Client: Two sequences first, each numbered from 1 along the chain as shown. The target is the head-tail adaptor protein, part of the connection between a phage's head and its tail.
Target: MDYGRLNTPISFVKKGNQKDPISRENTTTLERLFTTWAERRDQKLREKLSTAGTVLEDSLTYVIRYQQVSTISNAMHVQDHLTNELYQVIDILPNEQDKDLINVFVKKVS
Starting binder, a nanobody: QVQLVESGGGLVQAGGSLRLSCAASGNLSRINLVGWYRQTPGSQRELVATILRIRGRSAGNTNYVDSVKGRFTISGDNAKNTVYLQMSSLKPEDTAVYYCNLVSFDERTGYVYDYWGQGTQVTVSS

In silico complex, binder last:
């Protein structure tokens, strides 16, 4: 198995909120579930045009090893440690080309 | 194969400052994600800050949870294999056990290794 394309460090996190009873501000909390290597696949121009206005607009894919599928859900977020971006998981699908891989579809948190 | 030693915790008045240290020893990979997490009784460990360390790079990519932005700074010392968390403008809600975490990325094998320190108590009195 060629893991050379899995070169992006990411973490799966569970996002929460706490309201400070004194300041009355909402604060975001992040519980890290696990960290792994991923291949990041950005949308190409054709994909950007065809997904505009849909749930897949500005989405991208992180490809990871099929080791922790049972711990990943659509309630989770992905933290990309190269870009510092936080993404919401949209869907999790098996990789059709390699049964040891999982495609994690994500979009930016607005 | 990696050991983490935290230090610098203690008791401090609100508005005060502390500096936490996390010294790593052992066989470190080229790429490591080092971070600080905190936990109160009955809660999950929550992220505070991370720094992505790549051997041969002077600056690491940093990230912070919103509640600490502008008050906490994470940094590294390449020569000492040590990561620091400078905590300023401390509030009682920052009271927690602070844990250092190191995730080692082995780019040859694709394995990821996850290491935790024992934790250091930070108590912020009002």
């Amino acid at each position: 198995m060629d893991y050379g394309r899995l070169n992006t460090p990411i973490s799966f996190v569970k996002k929460g909120n706490q309201k400070d009873p004194i300041s009355r501000e909402n604060t975001t909390t992040l519980e890290r579930l696990f960290t792994t290597w991923a291949e990041r696949r950005d949308q190409k121009l054709r994909e950007k045009l065809s997904t505009a206005g849909t749930v897949l607009e500005d989405s991208l894919t992180y490809v990871i090893r099929y080791q922790q599928v049972s711990t990943i859900s659509n309630a989770m977020h992905v933290q990309d440690h190269l870009t510092n971006e936080l993404y919401q998981v949209i869907d999790i699908l098996p990789n059709e080309q390699d049964k040891d891989l999982i495609n994690v579809f994500v979009k930016k948190v607005s | 194969q990696v050991q983490l030693v935290e230090s610098g915790g203690g008791l401090v008045q609100a508005g005060g400052s502390l500096r936490l240290s996390c010294a790593a020893s052992g066989n470190l990979s080229r790429i490591n994600l080092v971070g600080w997490y905190r936990q109160t009784p009955g809660s999950q460990r929550e992220l505070v800050a991370t720094i992505l360390r790549i051997r041969g790079r002077s600056a690491g990519n940093t990230n912070y949870v919103d509640s600490v932005k502008g008050r906490f700074t994470i940094s590294g010392d390449n020569a000492k294999n040590t990561v620091y968390l400078q905590m300023s403008s401390l509030k009682p809600e920052d009271t927690a056990v602070y844990y250092c975490n190191l995730v080692s990325f082995d780019e040859r094998t694709g394995y990821v290794y996850d290491y935790w320190g024992q934790g250091t108590q930070v108590t912020v009195s009002s």
Where does the binder sit?

Consultant: Mostly against target strands carrying Pro9, Arg32, Thr35, Trp37 and Arg65, and the loop at His81 and Leu82. The binder's CDR3 does much of the work: Asp114 forms a salt bridge with the target's Arg32, Phe105 lies on Pro9, Thr35 and Trp37, and the backbone of Thr109 hydrogen-bonds to Arg65. From CDR1, Leu33 rests on His81. These structures are computed, and so is every outcome below: each comes from a structure prediction model's score for the interface, and no experiment has tested any of them.

Client: Trial 1 makes two mutations in the binder's CDR3: alanine in place of Thr109 and threonine in place of Asp114. How does the pair fare?

Consultant: It is far inferior by the score, so the starting design remains the running best. Thr109 had its backbone hydrogen bond to the target's Arg65, and Asp114 its salt bridge with Arg32. With both changed, the model finds no placement it trusts. Threonine carries no charge to answer Arg32, which probably hurts, but the pair alone cannot divide the blame.

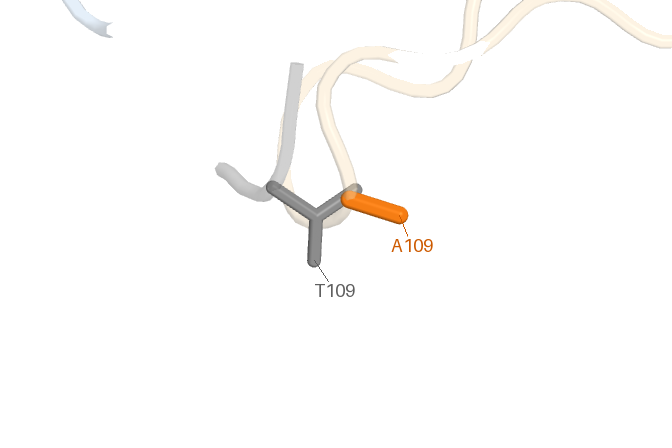
Alanine in place of the binder's Thr109, with the old side chain gray and the new one orange; no target residue, which would be blue, is close enough to be drawn. Each close-up shows one of several predicted models, with close polar atoms joined by dashes; the discussion ignores those that don't recur across predictions.

Client: Trial 2 pairs isoleucine in place of Leu52, in CDR2, with phenylalanine in place of Glu107, in CDR3. Does it help?

Consultant: No, the modelled interaction gets much weaker, and the starting design stays in front. Leu52 had touched the target's Pro9 and His81, while Glu107 lay against Trp37. Neither new contact can be read, because the predicted complex loses its definition. Isoleucine is a modest change of shape and phenylalanine swaps a charge for a bulky ring, yet nothing here separates their effects.

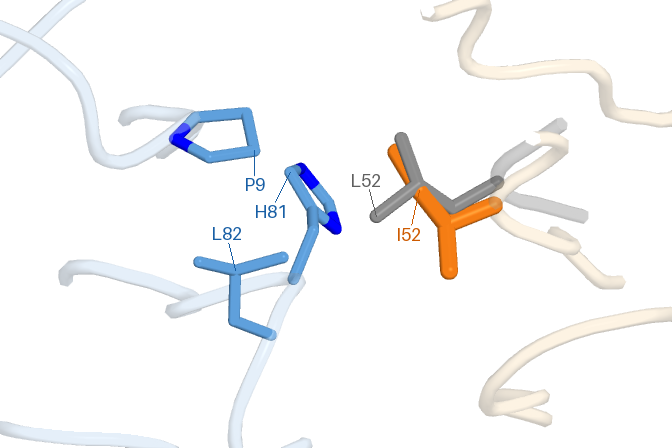
Isoleucine in place of the binder's Leu52, near the target's Pro9, His81 and Leu82.

Client: Trial 3 is a single mutation in CDR1, threonine in place of Leu33. What happens?

Consultant: By the score it is far inferior, and the running best is unchanged. Leu33 had rested on the target's His81; with threonine there, the model no longer settles on a credible arrangement. Threonine is smaller and more polar, so a likely reason is lost hydrophobic contact.

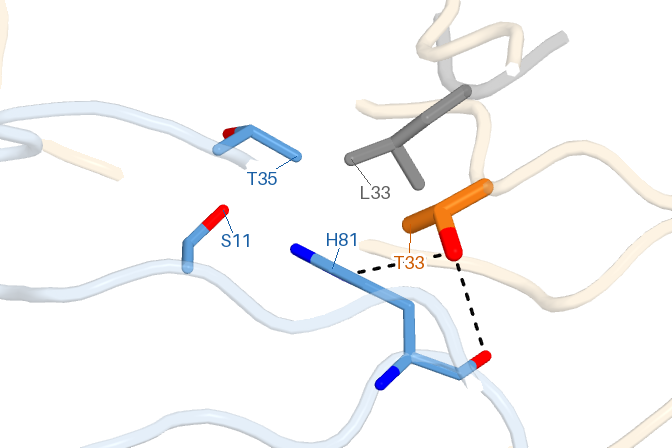
Threonine in place of the binder's Leu33, with the target's Ser11, Thr35 and His81.

Client: Trial 4 puts lysine in place of Val103, in CDR3. Better or worse?

Consultant: Much worse: the modelled interaction weakens sharply, and the starting design is kept. Val103 had sat against the target's Thr35, and the lysine version has no dependable pose. A long, charged chain probably does not suit a place filled by a compact hydrophobic one.

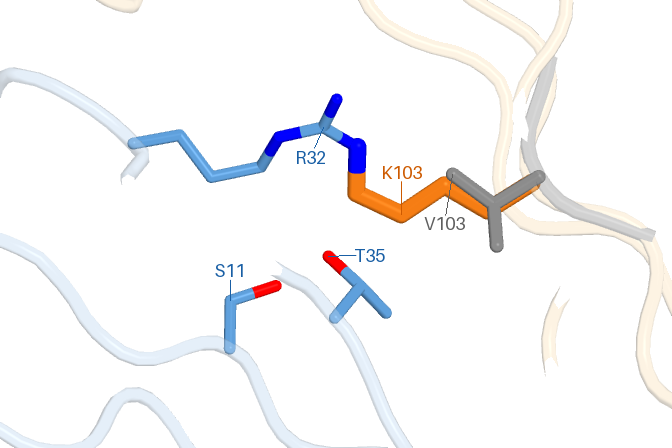
Lysine in place of the binder's Val103, laid onto the earlier design's pose, near the target's Ser11, Arg32 and Thr35.

Client: Trial 5 turns to CDR2, with proline in place of Thr50. Is the position sensitive?

Consultant: Very, on this evidence: the mutant is far inferior by the score and is not carried forward. Yet Thr50 had only a marginal contact with the target's His81, so lost contact explains little. Proline restricts the backbone, and a disturbed loop is a plausible cause. The model gives no trustworthy pose in which to check.

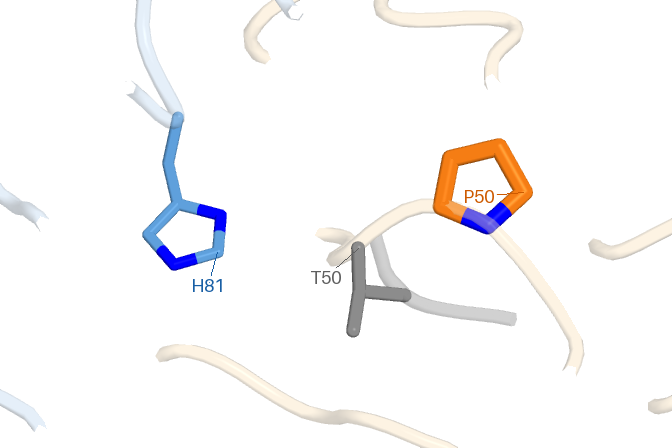
Proline in place of the binder's Thr50, laid onto the earlier design's pose, with the target's His81.

Client: Trial 6 returns to CDR1, this time with aspartate in place of Leu33. Does a charge work there?

Consultant: It does not. The modelled interaction gets far weaker, and the running best stands. The contact between Leu33 and the target's His81 gives way to an unresolved prediction. As with threonine, a hydrophobic side chain has been lost, here to a charged one, which probably fits this spot poorly.

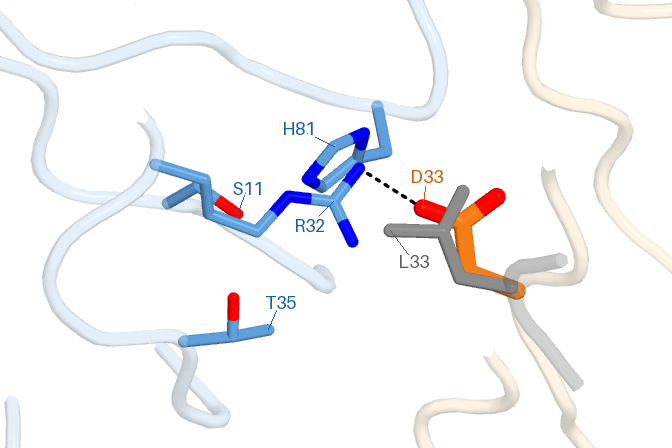
Aspartate in place of the binder's Leu33, with the target's Ser11, Arg32, Thr35 and His81.

Client: Trial 7 tests threonine in place of Asp114 alone, leaving Thr109 as it was. What does that show?

Consultant: The single mutation is inferior by the score, plainly but less drastically than the pair in trial 1. The starting design still leads. Asp114 loses its salt bridge with the target's Arg32, and Thr114 makes no lasting contact. Elsewhere, the binder's Gln44 leaves Glu31 and Asn63 exchanges its hydrogen bond to Gln79 for one to Asn84; Asn61 now touches Asn84, and Val65 touches Leu30. Losing the negative charge opposite Arg32 is the likeliest cause.

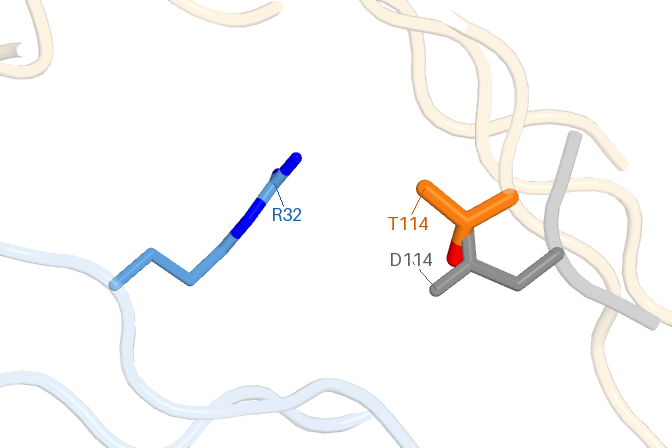
Threonine in place of the binder's Asp114, facing the target's Arg32.

Client: Trial 8 places phenylalanine in place of Leu33, in CDR1. How does an aromatic ring do?

Consultant: It is superior by the score and becomes the running best. Where Leu33 met only His81, Phe33 lies against the target's Pro9, Thr35, Trp37 and His81. The whole pose shifts: the binder's Ile31 and Leu52 now meet Trp37, and Asn61 meets Leu82. In exchange, Leu52 leaves Pro9, and Leu47 gives up both its packing and its backbone-to-backbone hydrogen bond with Leu30. The larger hydrophobic surface of phenylalanine probably helps.

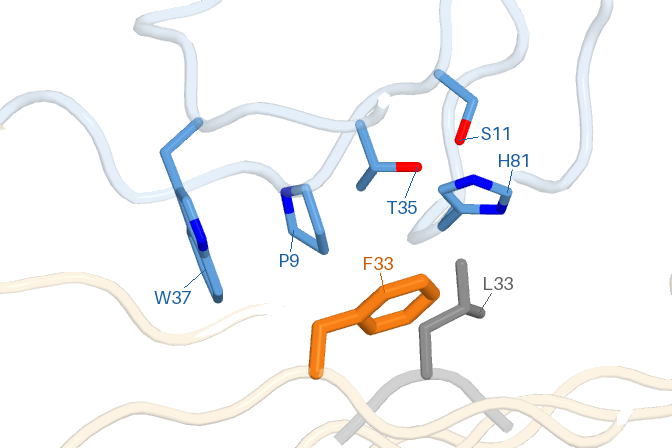
Phenylalanine in place of the binder's Leu33, among the target's Pro9, Ser11, Thr35, Trp37 and His81.

Client: Trial 9, built on the Phe33 design, has glutamine in place of Asp114. Can a neutral but polar side chain serve?

Consultant: Apparently not: the modelled interaction becomes much weaker, and the Phe33 design is retained. The salt bridge between Asp114 and the target's Arg32 cannot form with glutamine, and no pose emerges with confidence. Together with the threonine result, this suggests that the negative charge matters, not polarity alone.

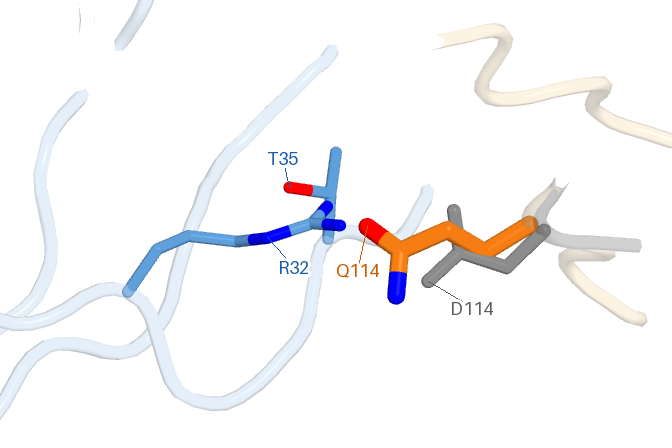
Glutamine in place of the binder's Asp114, laid onto the earlier design's pose, near the target's Arg32 and Thr35.

Client: Trial 10 combines two CDR3 mutations, tryptophan in place of Phe105 and leucine in place of Gly110. Is the extra size useful?

Consultant: The pair is far inferior by the score, so Phe33 alone is still what goes forward. In that design's shifted pose, Phe105 contacts the target's Tyr3, Leu6 and Trp37, and Gly110 only grazes Tyr3, Arg65 and Gln67. The double mutant has no reliable placement. Added bulk may be hard to fit, but which site suffers is unclear.

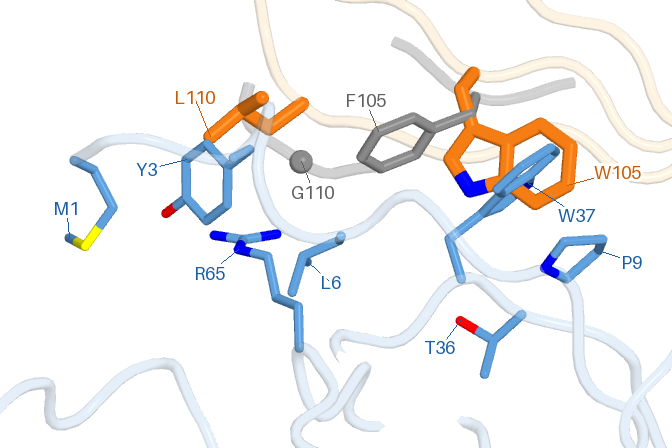
Tryptophan in place of the binder's Phe105 and leucine in place of Gly110, laid onto the earlier design's pose, with the target's Met1, Tyr3, Leu6, Pro9, Thr36, Trp37 and Arg65.

Client: Trial 11 changes two CDR3 neighbors: aspartate in place of Tyr111 and proline in place of Val112. What is the effect?

Consultant: A much weaker modelled interaction; the running best does not change. Tyr111 had lain on the target's Arg65 and Gln67. Val112 had touched Thr36 and Trp37, with its backbone hydrogen-bonded to Gln67. None of this survives in a pose the model can vouch for. Proline's constraint on the backbone may contribute, though the loss of tyrosine's ring could too.

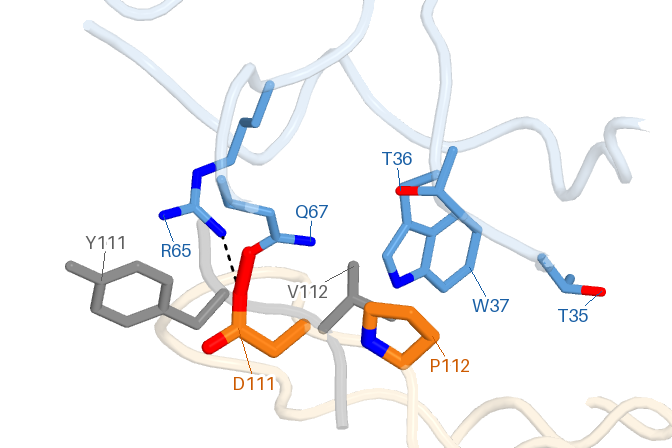
Aspartate in place of the binder's Tyr111 and proline in place of Val112, near the target's Thr35, Thr36, Trp37, Arg65 and Gln67.

Client: Trial 12 has valine in place of Gly110 and tryptophan in place of Val112, both in CDR3. Does this fill the interface better?

Consultant: It is far inferior by the score, and the Phe33 design holds its place. Gly110 had made only slight contact with the target's Tyr3, Arg65 and Gln67, while Val112 met Thr36 and Trp37 and bonded to Gln67 through its backbone. The prediction no longer supports any of these. Both replacements are larger, so crowding is a reasonable guess, with neither singled out.

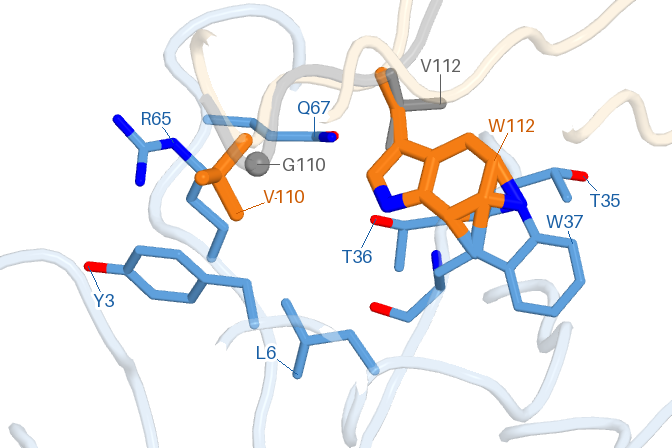
Valine in place of the binder's Gly110 and tryptophan in place of Val112, with the target's Tyr3, Leu6, Thr35, Thr36, Trp37, Arg65 and Gln67.

Client: Trial 13 again has tryptophan in place of Phe105, now with glycine in place of Arg108, also in CDR3. Any different?

Consultant: The modelled interaction is again much weaker, and the running best remains. This time the contacts can be read, and they look unchanged: Trp105 still covers the target's Tyr3, Leu6 and Trp37, and residue 108 still just grazes Tyr3. The contacts therefore do not explain the drop.

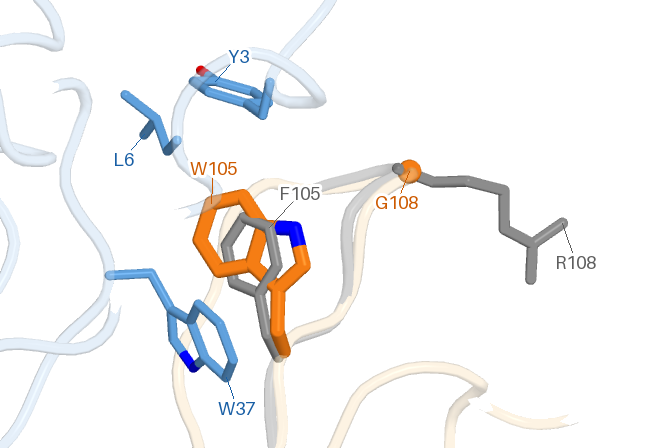
Tryptophan in place of the binder's Phe105 and glycine in place of Arg108, near the target's Tyr3, Leu6 and Trp37.

Client: Trial 14 introduces two arginines, one in place of Ile31 in CDR1 and one in place of Phe105 in CDR3. Do they suit the site?

Consultant: Together they are superior by the score, and this design becomes the running best. Arg31 keeps the contact with the target's Trp37 and adds Asn7. Arg105 stays against Leu6 and Trp37, gives up packing on Tyr3, and its side chain hydrogen-bonds to the backbone of Tyr3 and Leu6. The binder's Val112 also gains contact with Gln67. Arginine offers hydrogen bonding that phenylalanine lacks, a likely advantage, but the two mutations are not tested apart.

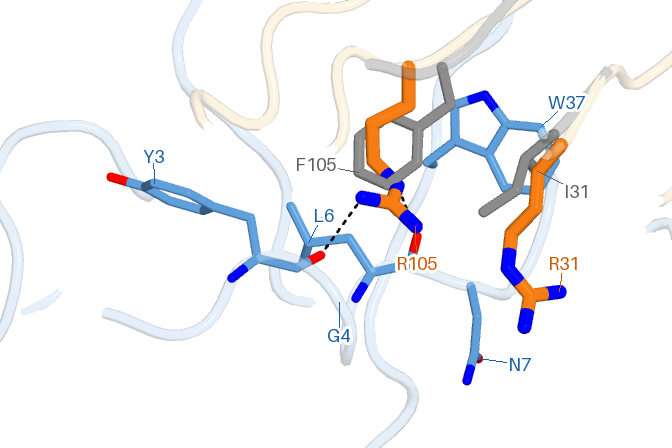
Arginine in place of the binder's Ile31 and of Phe105, with the target's Tyr3, Gly4, Leu6, Asn7 and Trp37.

Client: Trial 15, built on the two-arginine design, puts isoleucine in place of Phe33 in CDR1 and histidine in place of Tyr111 in CDR3. Where does that land?

Consultant: Level with the running best, which is kept. Ile33 holds the target's Pro9, Trp37 and His81 but drops Thr35. His111 leaves Arg65, stays on Gln67 and hydrogen-bonds to it. The binder's Leu47 regains its packing and backbone bond with Leu30, Arg45 forms a backbone-to-backbone bond with Arg32, and Val112 loses Thr36. Gains and losses may simply offset each other.

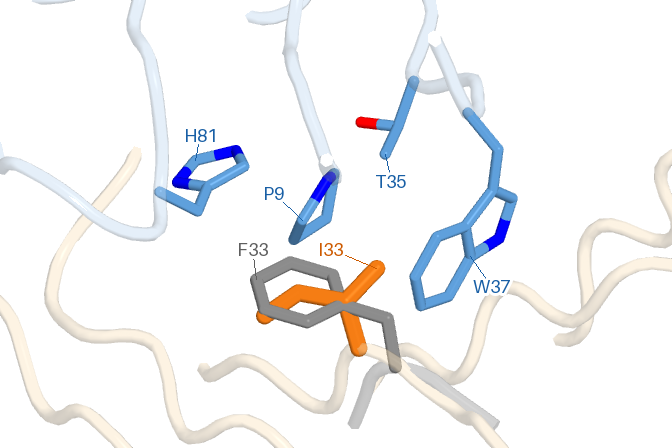
Isoleucine in place of the binder's Phe33, near the target's Pro9, Thr35, Trp37 and His81.

Client: Trial 16 sets leucine in place of Phe33 in CDR1 and glutamate in place of Arg57 in CDR2. Does either matter?

Consultant: As a pair they make essentially no difference by the score, so the two-arginine design with Phe33 stays. Leu33 retains the target's Pro9, Trp37 and His81 and loses only Thr35. Residue 57 has no lasting target contact before or after. Leucine's hydrophobic surface probably preserves most of what phenylalanine provides here.

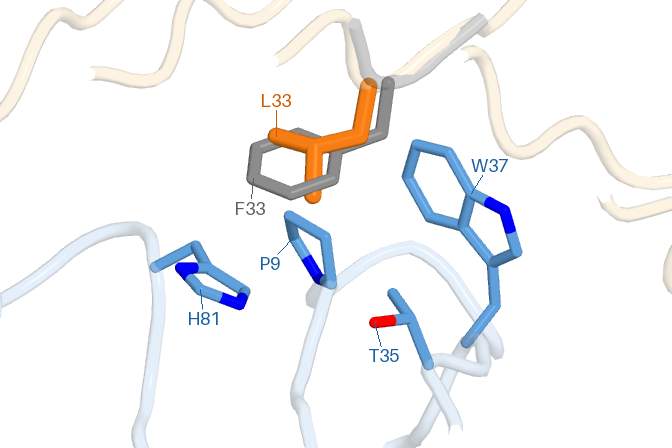
Leucine in place of the binder's Phe33, with the target's Pro9, Thr35, Trp37 and His81.

Client: Which design is best overall?

Consultant: The one from trial 14, carrying Arg31, Phe33 and Arg105. By the score it is far superior to the start, and its predicted interface is confident.
Best design: QVQLVESGGGLVQAGGSLRLSCAASGNLSRRNFVGWYRQTPGSQRELVATILRIRGRSAGNTNYVDSVKGRFTISGDNAKNTVYLQMSSLKPEDTAVYYCNLVSRDERTGYVYDYWGQGTQVTVSS

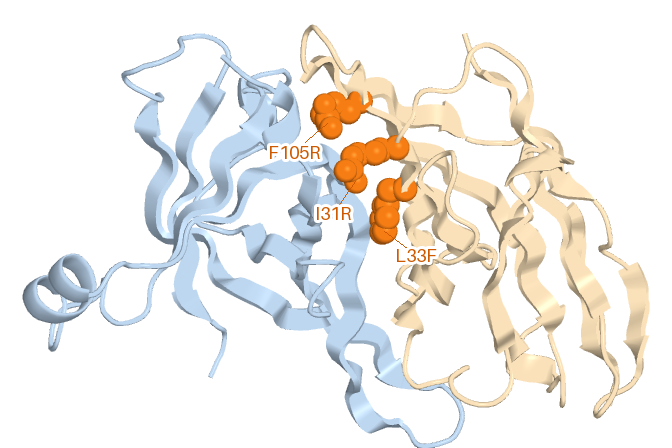
The whole complex, target pale blue and binder pale orange, with the side chains that differ from the start as orange spheres.

Client: So what does this target want from a binder?

Consultant: The predictions favor a negative charge at binder position 114, facing the target's Arg32; neutral threonine and glutamine both score worse. Position 33 wants a sizeable hydrophobic side chain against Pro9, Trp37 and His81. Phenylalanine improves on leucine in the starting design, while leucine and isoleucine come out level later, each alongside a second mutation. Threonine and aspartate are best avoided there.

Arginines at 31 and 105 are favored as a pair, lying on Trp37 and reaching Asn7 and the backbone of Tyr3 and Leu6. Tryptophan at 105 fails twice, but always in company. At 103, a compact hydrophobic residue beside Thr35 is preferred to lysine, and at 50, proline is to be avoided.

Along the rest of CDR3, caution is wise. Bulk at Gly110, and proline or tryptophan at Val112, appear only in failing pairs, so keeping glycine and valine is the safer course. Tyr111 may tolerate histidine, while aspartate there is suspect but unproven. The separate effects at 52, 107, 108 and 109 remain open.